Side-chain replacements in a minibinder against a Uma2 family endonuclease

The target is a Uma2 family endonuclease from Myxococcota.

Target sequence: MFDPRELAPETIRVWSRHEYDRLVSLGMFAEERIELLRGMLVTMSPQGVAHSGITAWFAQWLIRHLDERWDVRSHSPYAAGDDSEPEPDVSVSPATNNPTEAHPSKAVLLIEISDSSLAKDRRIKAPIYAEAGVPEYWIVDISGDQLCVEVHTDPAPSGYRRVEILRDDDVLRPTQLLRIEIAVREIPWKR

Starting binder sequence: GRYLSPAEDLAQILKLAVRYMPKLSDDEKIKIAREIAREFGLEPSAYALSDEEMKKLIKKFKKQQ

The predicted pose of the binder on its target:
């Protein structure tokens, strides 16, 4: 007779978002950047200069062009579901009067800038955001020689039903943010 | 999630303290792991292992890092 712990003694415990928030509040992750994805504690890699600069560009651009109805956040937790609290690079949510009481659980646009994280952003985060009902998700792909943006829309429990790849003179028009237009070539990249 | 026994739950919480709170003493790691189990509503887990069993696990987890 074998000991089940010897066959699966390293069964990975998955953590609920509630448990994760408690661990964060106790200082468990004070020295590392962690996000919760499908109950898994996932370390976030340090950001390079291009990633950080494009993140800041998007956040500043959106703040300048949106009014007070909208909260723009960067590198901030998003309460995506019972088992997920990712940290999207940029988020646009309805403004809250109580910003210190809860992470946002509703967003009209989420943006991930991807250099080495493209598989995670496509295969793990996109389904999480779609299940959460986030109407629009952008993957800004900076892993190659030319920047392109994957625009995911039409969320369903199985994922986003529409994906468009935009580049060069193509124009990003967020579906929930009227009057916002950003040509992909305006995004700062290898000039 | 996978099904975990009370001892496995406590061991997994202790593993977090070993991994992410290295400056705590072994006794402090044990204490905080039990407190976390109670906060999660896992009262049987909080005392599913003796302090000596917990110390052996800490030694094991430190070697795995």
């Amino acid at each position: 007779m074998f000991d089940p712990r010897e066959l699966a003694p390293e069964t990975i415990r998955v953590w609920s978002r509630h448990e994760y928030d408690r661990l964060v509040s106790l200082g468990m992750f004070a020295e590392e950047r962690i996000e919760l994805l499908r109950g898994m504690l996932v370390t976030m890699s340090p950001q390079g200069v291009a990633h950080s600069g494009i993140t800041a560009w998007f956040a500043q651009w959106l703040i300048r062009h949106l009014d007070e109805r909208w909260d723009v956040r960067s590198h901030s937790p998003y309460a995506a579901g019972d088992d997920s609290e990712p940290e999207p690079d940029v988020s646009v949510s309805p403004a809250t009067n109580n910003p210190t009481e809860a992470h946002p659980s509703k967003a009209v646009l989420l943006i991930e800038i991807s250099d080495s994280s493209l598989a995670k952003d496509r295969r793990i985060k996109a389904p999480i955001y779609a299940e959460a009902g986030v109407p629009e998700y952008w993957i800004v792909d900076i892993s190659g020689d030319q920047l392109c943006v994957e625009v995911h829309t039409d969320p369903a429990p199985s994922g986003y039903r529409r994906v468009e790849i935009l580049r060069d003179d193509d124009v990003l028009r967020p579906t929930q943010l009227l009057r916002i237009e950003i040509a992909v070539r305006e995004i700062p990249w290898k000039r | 999630g996978r099904y975990l026994s009370p001892a496995e739950d406590l061991a997994q919480i202790l593993k977090l303290a070993v991994r992410y709170m290295p400056k705590l003493s072994d006794d402090e790691k044990i204490k905080i792991a039990r407190e976390i189990a109670r906060e999660f509503g896992l009262e049987p887990s909080a005392y599913a292992l003796s302090d000596e069993e917990m110390k052996k696990l800490i030694k094991k987890f430190k070697k795995q890092q």

All structures and effects on binding described here come from computational prediction, not from measurement.

If aspartate is put in place of the binder's Glu39, binding is predicted to be better. Both side chains, on the second helix, form a salt bridge with the target's Arg22. Aspartate is one methylene shorter, so it may hold the same charge pair with less flexibility to give up. This mutant becomes the incumbent.

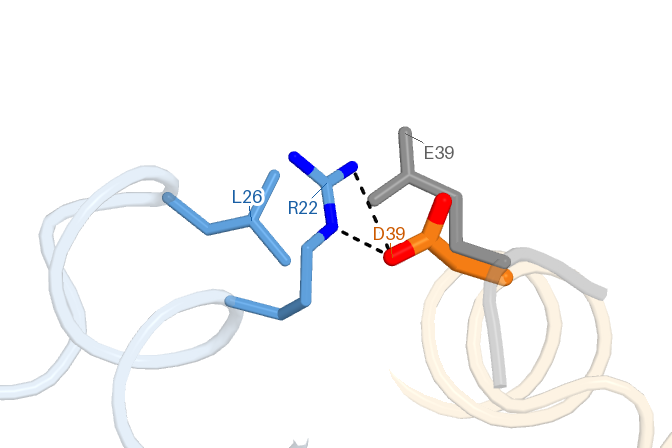
Aspartate in place of Glu39, near the target's Arg22 and Leu26, with the old side chain gray, the new one orange and target residues blue. Throughout, dashed lines are the polar contacts of just the one model drawn; the description keeps to bonds found in a majority of the models.

With histidine in place of Phe40, a great deal of predicted affinity is lost. The phenylalanine lies against the target's Trp15, Glu19, Arg22 and Leu23, whereas the mutant cannot be placed reliably on the target. A smaller, polar ring is probably a poor partner for the indole and aliphatic carbons here. Phe40 stays.

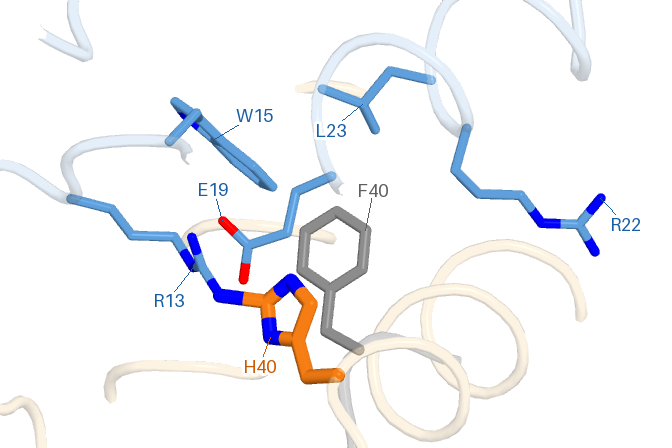
Histidine in place of Phe40, with the target's Arg13, Trp15, Glu19, Arg22 and Leu23.

The mutant with tyrosine in place of Lys60 is predicted to be an equivalent binder. On the fourth helix, the lysine only grazes the target's Pro4 and Leu7. Tyrosine rests against Pro4, Arg5 and Pro9, and other binder residues pick up the target's Phe2 and Leu7. This N-terminal stretch may be too mobile to repay the extra contact, and the replacement is not kept.

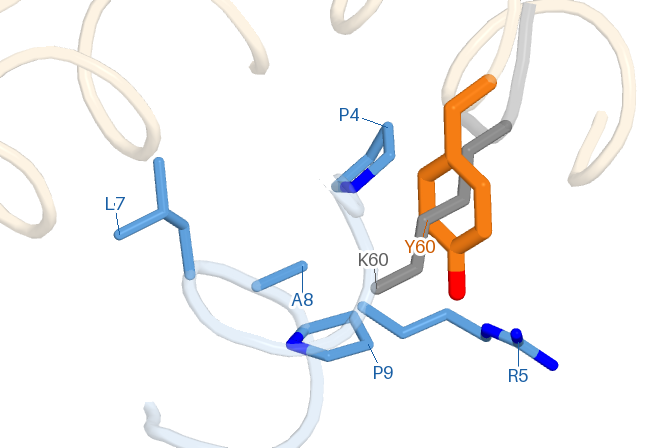
Tyrosine in place of Lys60, with the target's Pro4, Arg5, Leu7, Ala8 and Pro9.

If phenylalanine replaces Met21 and tyrosine replaces Lys23, both in the loop after the first helix, binding is likely to be poorer. Phe21 keeps methionine's contact with the target's Met28 and adds Gly27, while Tyr23 gives up lysine's faint touch on Glu31. The binder's Tyr20 also comes away from the target's Glu32 and Ile34. The new rings may disturb the end of the helix, but neither can be blamed alone, and both are dropped.

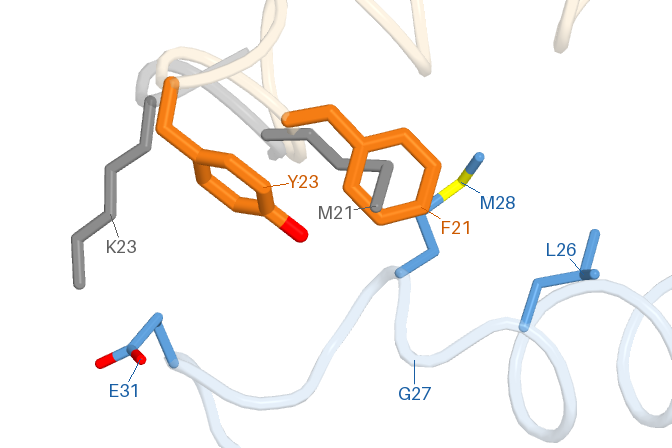
Phenylalanine in place of Met21 and tyrosine in place of Lys23, with the target's Leu26, Gly27, Met28 and Glu31.

With asparagine in place of Gln12, modelled affinity is neither gained nor lost. The shorter amide, on the first helix, stays against the target's Arg13 but trades a hydrogen bond to the Thr11 backbone for contact with Trp15. The binder's Ala11 also meets the target's Leu7. These changes seem to balance, and the incumbent stands.

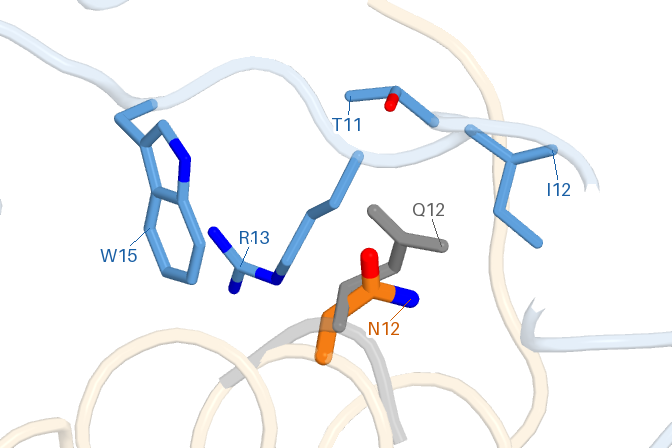
Asparagine in place of Gln12, with the target's Thr11, Ile12, Arg13 and Trp15.

Serine in place of Gly1, together with leucine in place of Ile32, gives a predicted improvement. Neither original residue has a lasting contact with the target. Ser1 now brushes the target's Ile12 and Val14, and Leu32, on the second helix, just reaches Met28. Such light contacts hardly explain the gain, and the credit cannot be divided. Both replacements join Asp39 in the new incumbent.

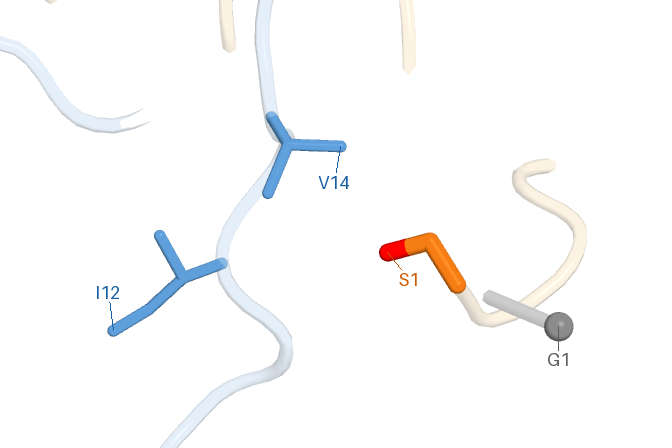
Serine in place of Gly1, with the target's Ile12 and Val14.

If valine takes the place of Leu16, binding is expected to weaken. From the first helix, leucine reaches the target's Trp15, Leu23 and Met28, while the shorter valine misses Leu23 and probably leaves this hydrophobic patch underfilled. The binder's Arg2 also comes close to the like charge of the target's Arg13. Leucine is retained.

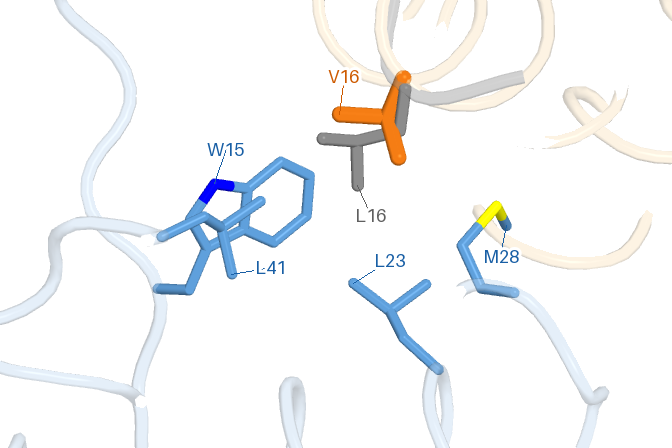
Valine in place of Leu16, with the target's Trp15, Leu23, Met28 and Leu41.

Methionine in place of Tyr20 costs predicted affinity. It meets the same target residues as the tyrosine, namely Met28, Phe29, Glu32 and Ile34, and the binder's Leu16 even gains the target's Leu41. The list of partners therefore does not explain the loss. A flexible chain presumably covers this surface less well than a flat, rigid ring, and Tyr20 stays.

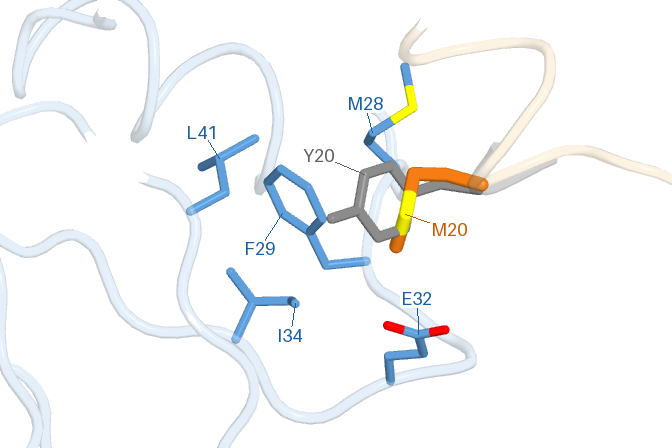
Methionine in place of Tyr20, with the target's Met28, Phe29, Glu32, Ile34 and Leu41.

For isoleucine in place of Ala17 with tyrosine in place of Lys60, the computed verdict is an equivalent binder. Ile17 sits against the target's Met28, which alanine only skims, and Tyr60 finds Pro4 and Arg5 where the incumbent's lysine has no steady partner. Other binder residues gain the target's Phe2, Leu7 and Leu41. Again, more contact brings no evident benefit, and neither replacement is adopted.

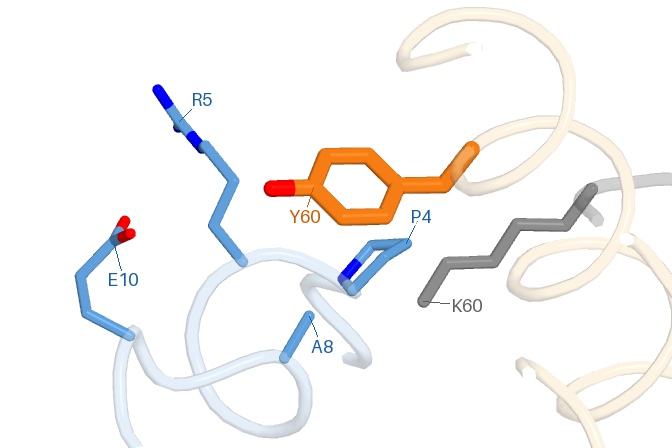
Tyrosine in place of Lys60, with the target's Pro4, Arg5, Ala8 and Glu10.

If leucine replaces both Ile36 and Met54, binding is likely to be comparable. Leu36, on the second helix, covers the target's Leu23 and Leu26 as isoleucine does, and position 54 stays clear of the target. The binder shifts and its Tyr20 loses the target's Glu32 and Ile34, so losing those two contacts is not always costly. The incumbent is unchanged.

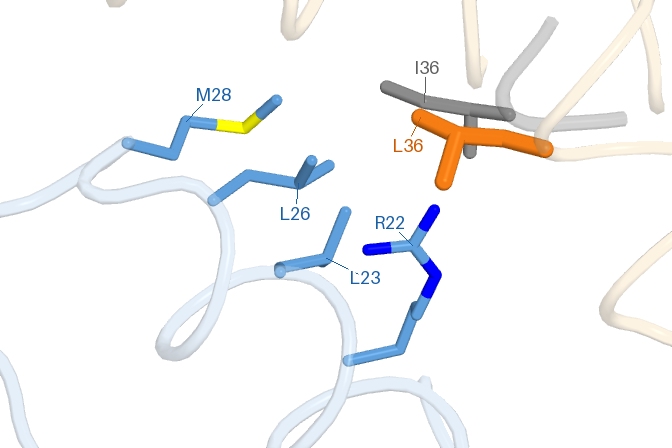
Leucine in place of Ile36, with the target's Arg22, Leu23, Leu26 and Met28.

Tyrosine in place of Lys15 lowers the predicted affinity. Neither side chain on this part of the first helix makes a persistent contact with the target, so the contacts offer no explanation. The lysine may matter through its charge or its preference for a helix, and it is kept.

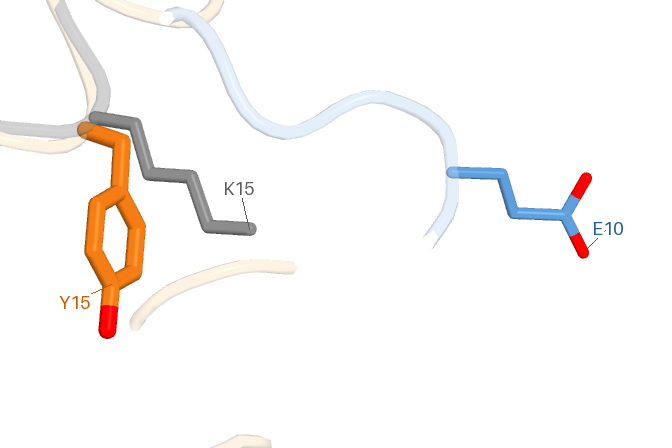
Tyrosine in place of Lys15, with the target's Glu10.

The mutant with valine in place of Leu42 is modelled as an equivalent binder. Both side chains, in the loop after the second helix, only graze the target's Arg13, so shortening this one probably removes little from the interface. The incumbent remains.

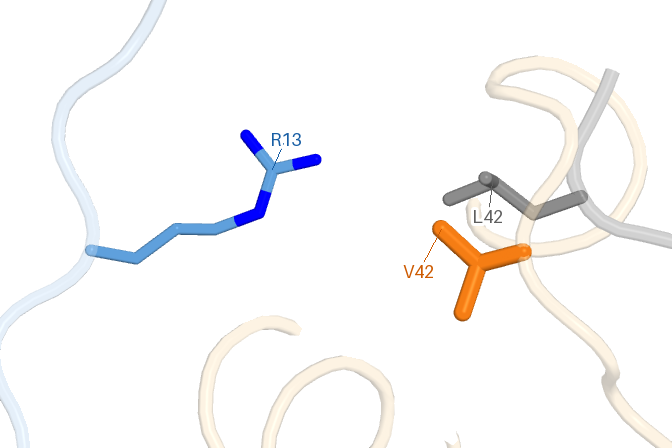
Valine in place of Leu42, with the target's Arg13.

If isoleucine alone is put in place of Ala17, binding is expected to be much the same. It again firms up the contact with the target's Met28, and the binder's Leu16 again reaches Leu41. The first helix seems to have room for bulk here without needing it, and Ala17 stays.

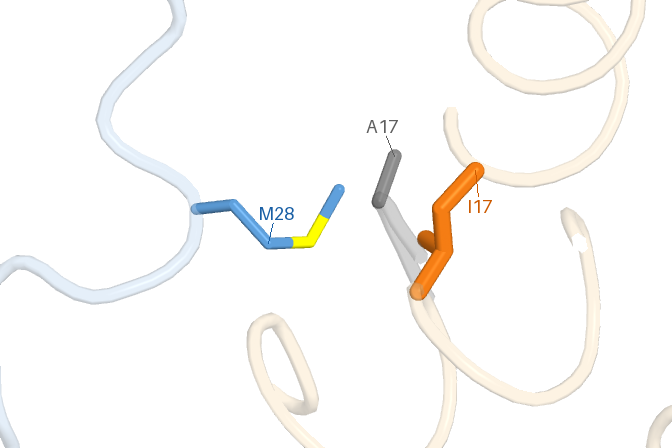
Isoleucine in place of Ala17, with the target's Met28.

With arginine in place of Lys62, predicted affinity holds about level. The positive charge near the binder's C-terminus is preserved, and neither residue engages the target consistently. The replacement is not carried forward.

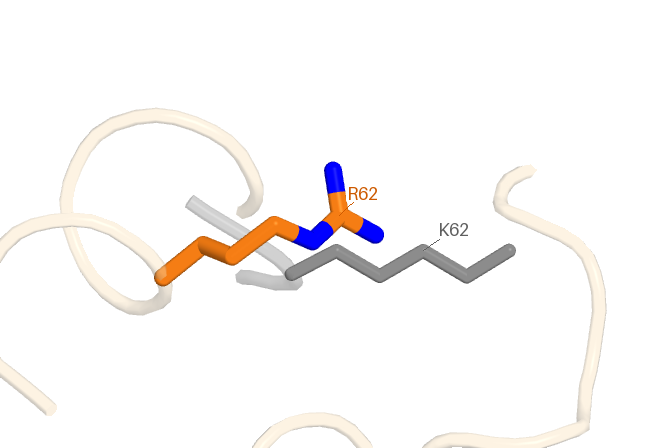
Arginine in place of Lys62, with no target residue near enough to be drawn.

Valine in place of Leu16, combined with glutamine in place of Lys56, gives an impaired binder in the prediction. Val16 again keeps the target's Trp15 and Met28 but loses Leu23. Gln56, on the fourth helix, touches the target's Pro4, where lysine has no regular contact. Since valine is unfavorable by itself, it is the likely cause, and both replacements are dropped.

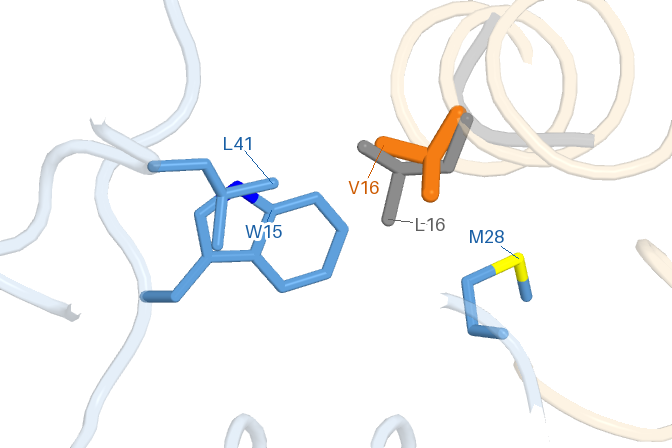
Valine in place of Leu16, with the target's Trp15, Met28 and Leu41 and the old binder laid onto the new pose.

If phenylalanine is put in place of Leu16, binding is predicted to be far poorer. Leucine's fit among the target's Trp15, Leu23 and Met28 gives way to a complex with no dependable arrangement. Taken with valine, this suggests a site of closely defined size, which valine underfills and a rigid ring crowds. Leu16 remains.

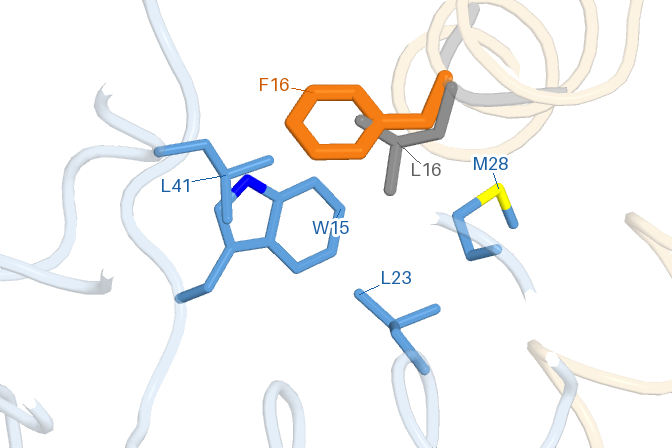
Phenylalanine in place of Leu16, laid onto the earlier design's pose, with the target's Trp15, Leu23, Met28 and Leu41.

With leucine in place of Tyr20, computed affinity falls sharply. Tyrosine spans the target's Met28, Phe29, Glu32 and Ile34, but the mutant has no trustworthy binding mode from which to read contacts. Hydrophobicity alone seems insufficient: methionine may have the reach to substitute in part, while leucine offers neither that reach nor the ring. Tyr20 is retained.

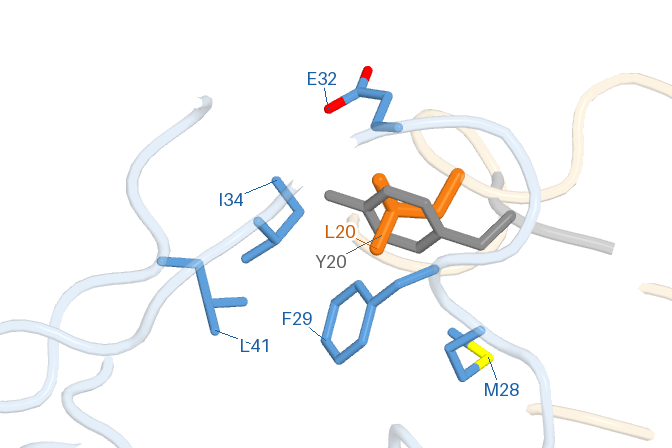
Leucine in place of Tyr20, with the target's Met28, Phe29, Glu32, Ile34 and Leu41.

For glycine in place of Tyr3, the predicted verdict is an equivalent binder. Neither residue in this N-terminal loop holds on to the target, which probably explains why a whole ring can go unmissed. The incumbent stands.

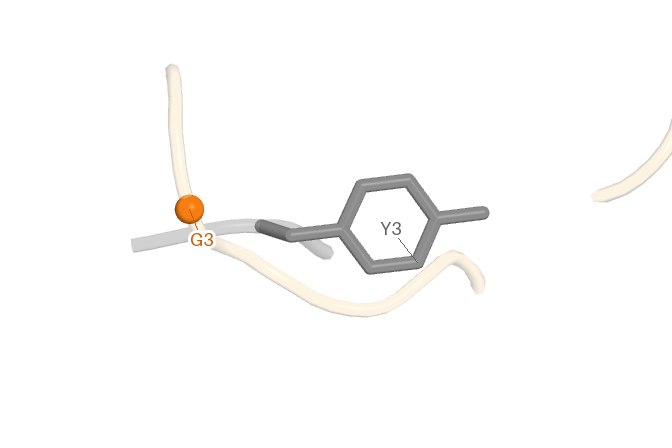
Glycine in place of Tyr3, with no target residue near enough to be drawn.

The best design overall carries serine in place of Gly1, leucine in place of Ile32 and aspartate in place of Glu39. It is predicted to bind better than the starting design, and its interface is modelled with confidence.

Final binder sequence: SRYLSPAEDLAQILKLAVRYMPKLSDDEKIKLAREIARDFGLEPSAYALSDEEMKKLIKKFKKQQ

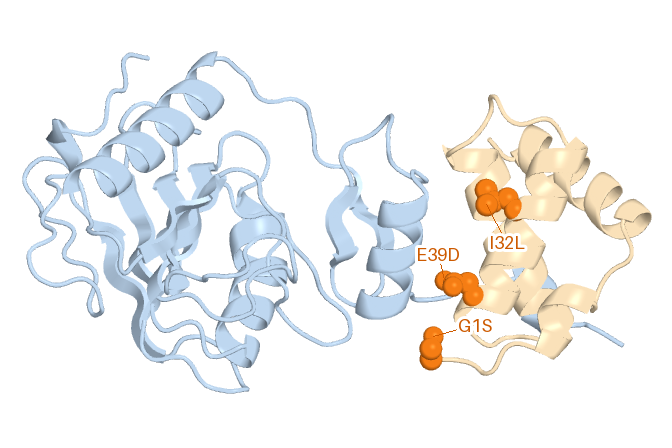
The final complex, with the target pale blue, the binder pale orange and the side chains that differ from the start as orange spheres.

The predictions favor a binder that covers the target's hydrophobic surface around Trp15, Leu23 and Met28 with closely fitting side chains. Three binder positions stand out: leucine at 16 against those three residues, tyrosine at 20 across Met28, Phe29, Glu32 and Ile34, and phenylalanine at 40 against Trp15, Glu19, Arg22 and Leu23. Position 36 appears to accept isoleucine or leucine over the target's Leu23 and Leu26. The binder's Leu4, Ile13 and Met21 add further packing, although none is tested alone.

Around this core, the modelled interface pairs the binder's Asp9 with the target's Arg13, Arg19 with Glu32, and Asp39 with Arg22, where aspartate is preferred to glutamate. Ser1 and Leu32 are favored as a pair. The predictions argue against valine or phenylalanine at 16, aliphatic substitutes at 20, histidine at 40, tyrosine at 15, and aromatic rings at 21 and 23 together. Extra bulk at 17 and extra contact with the target's N-terminal stretch bring no predicted gain.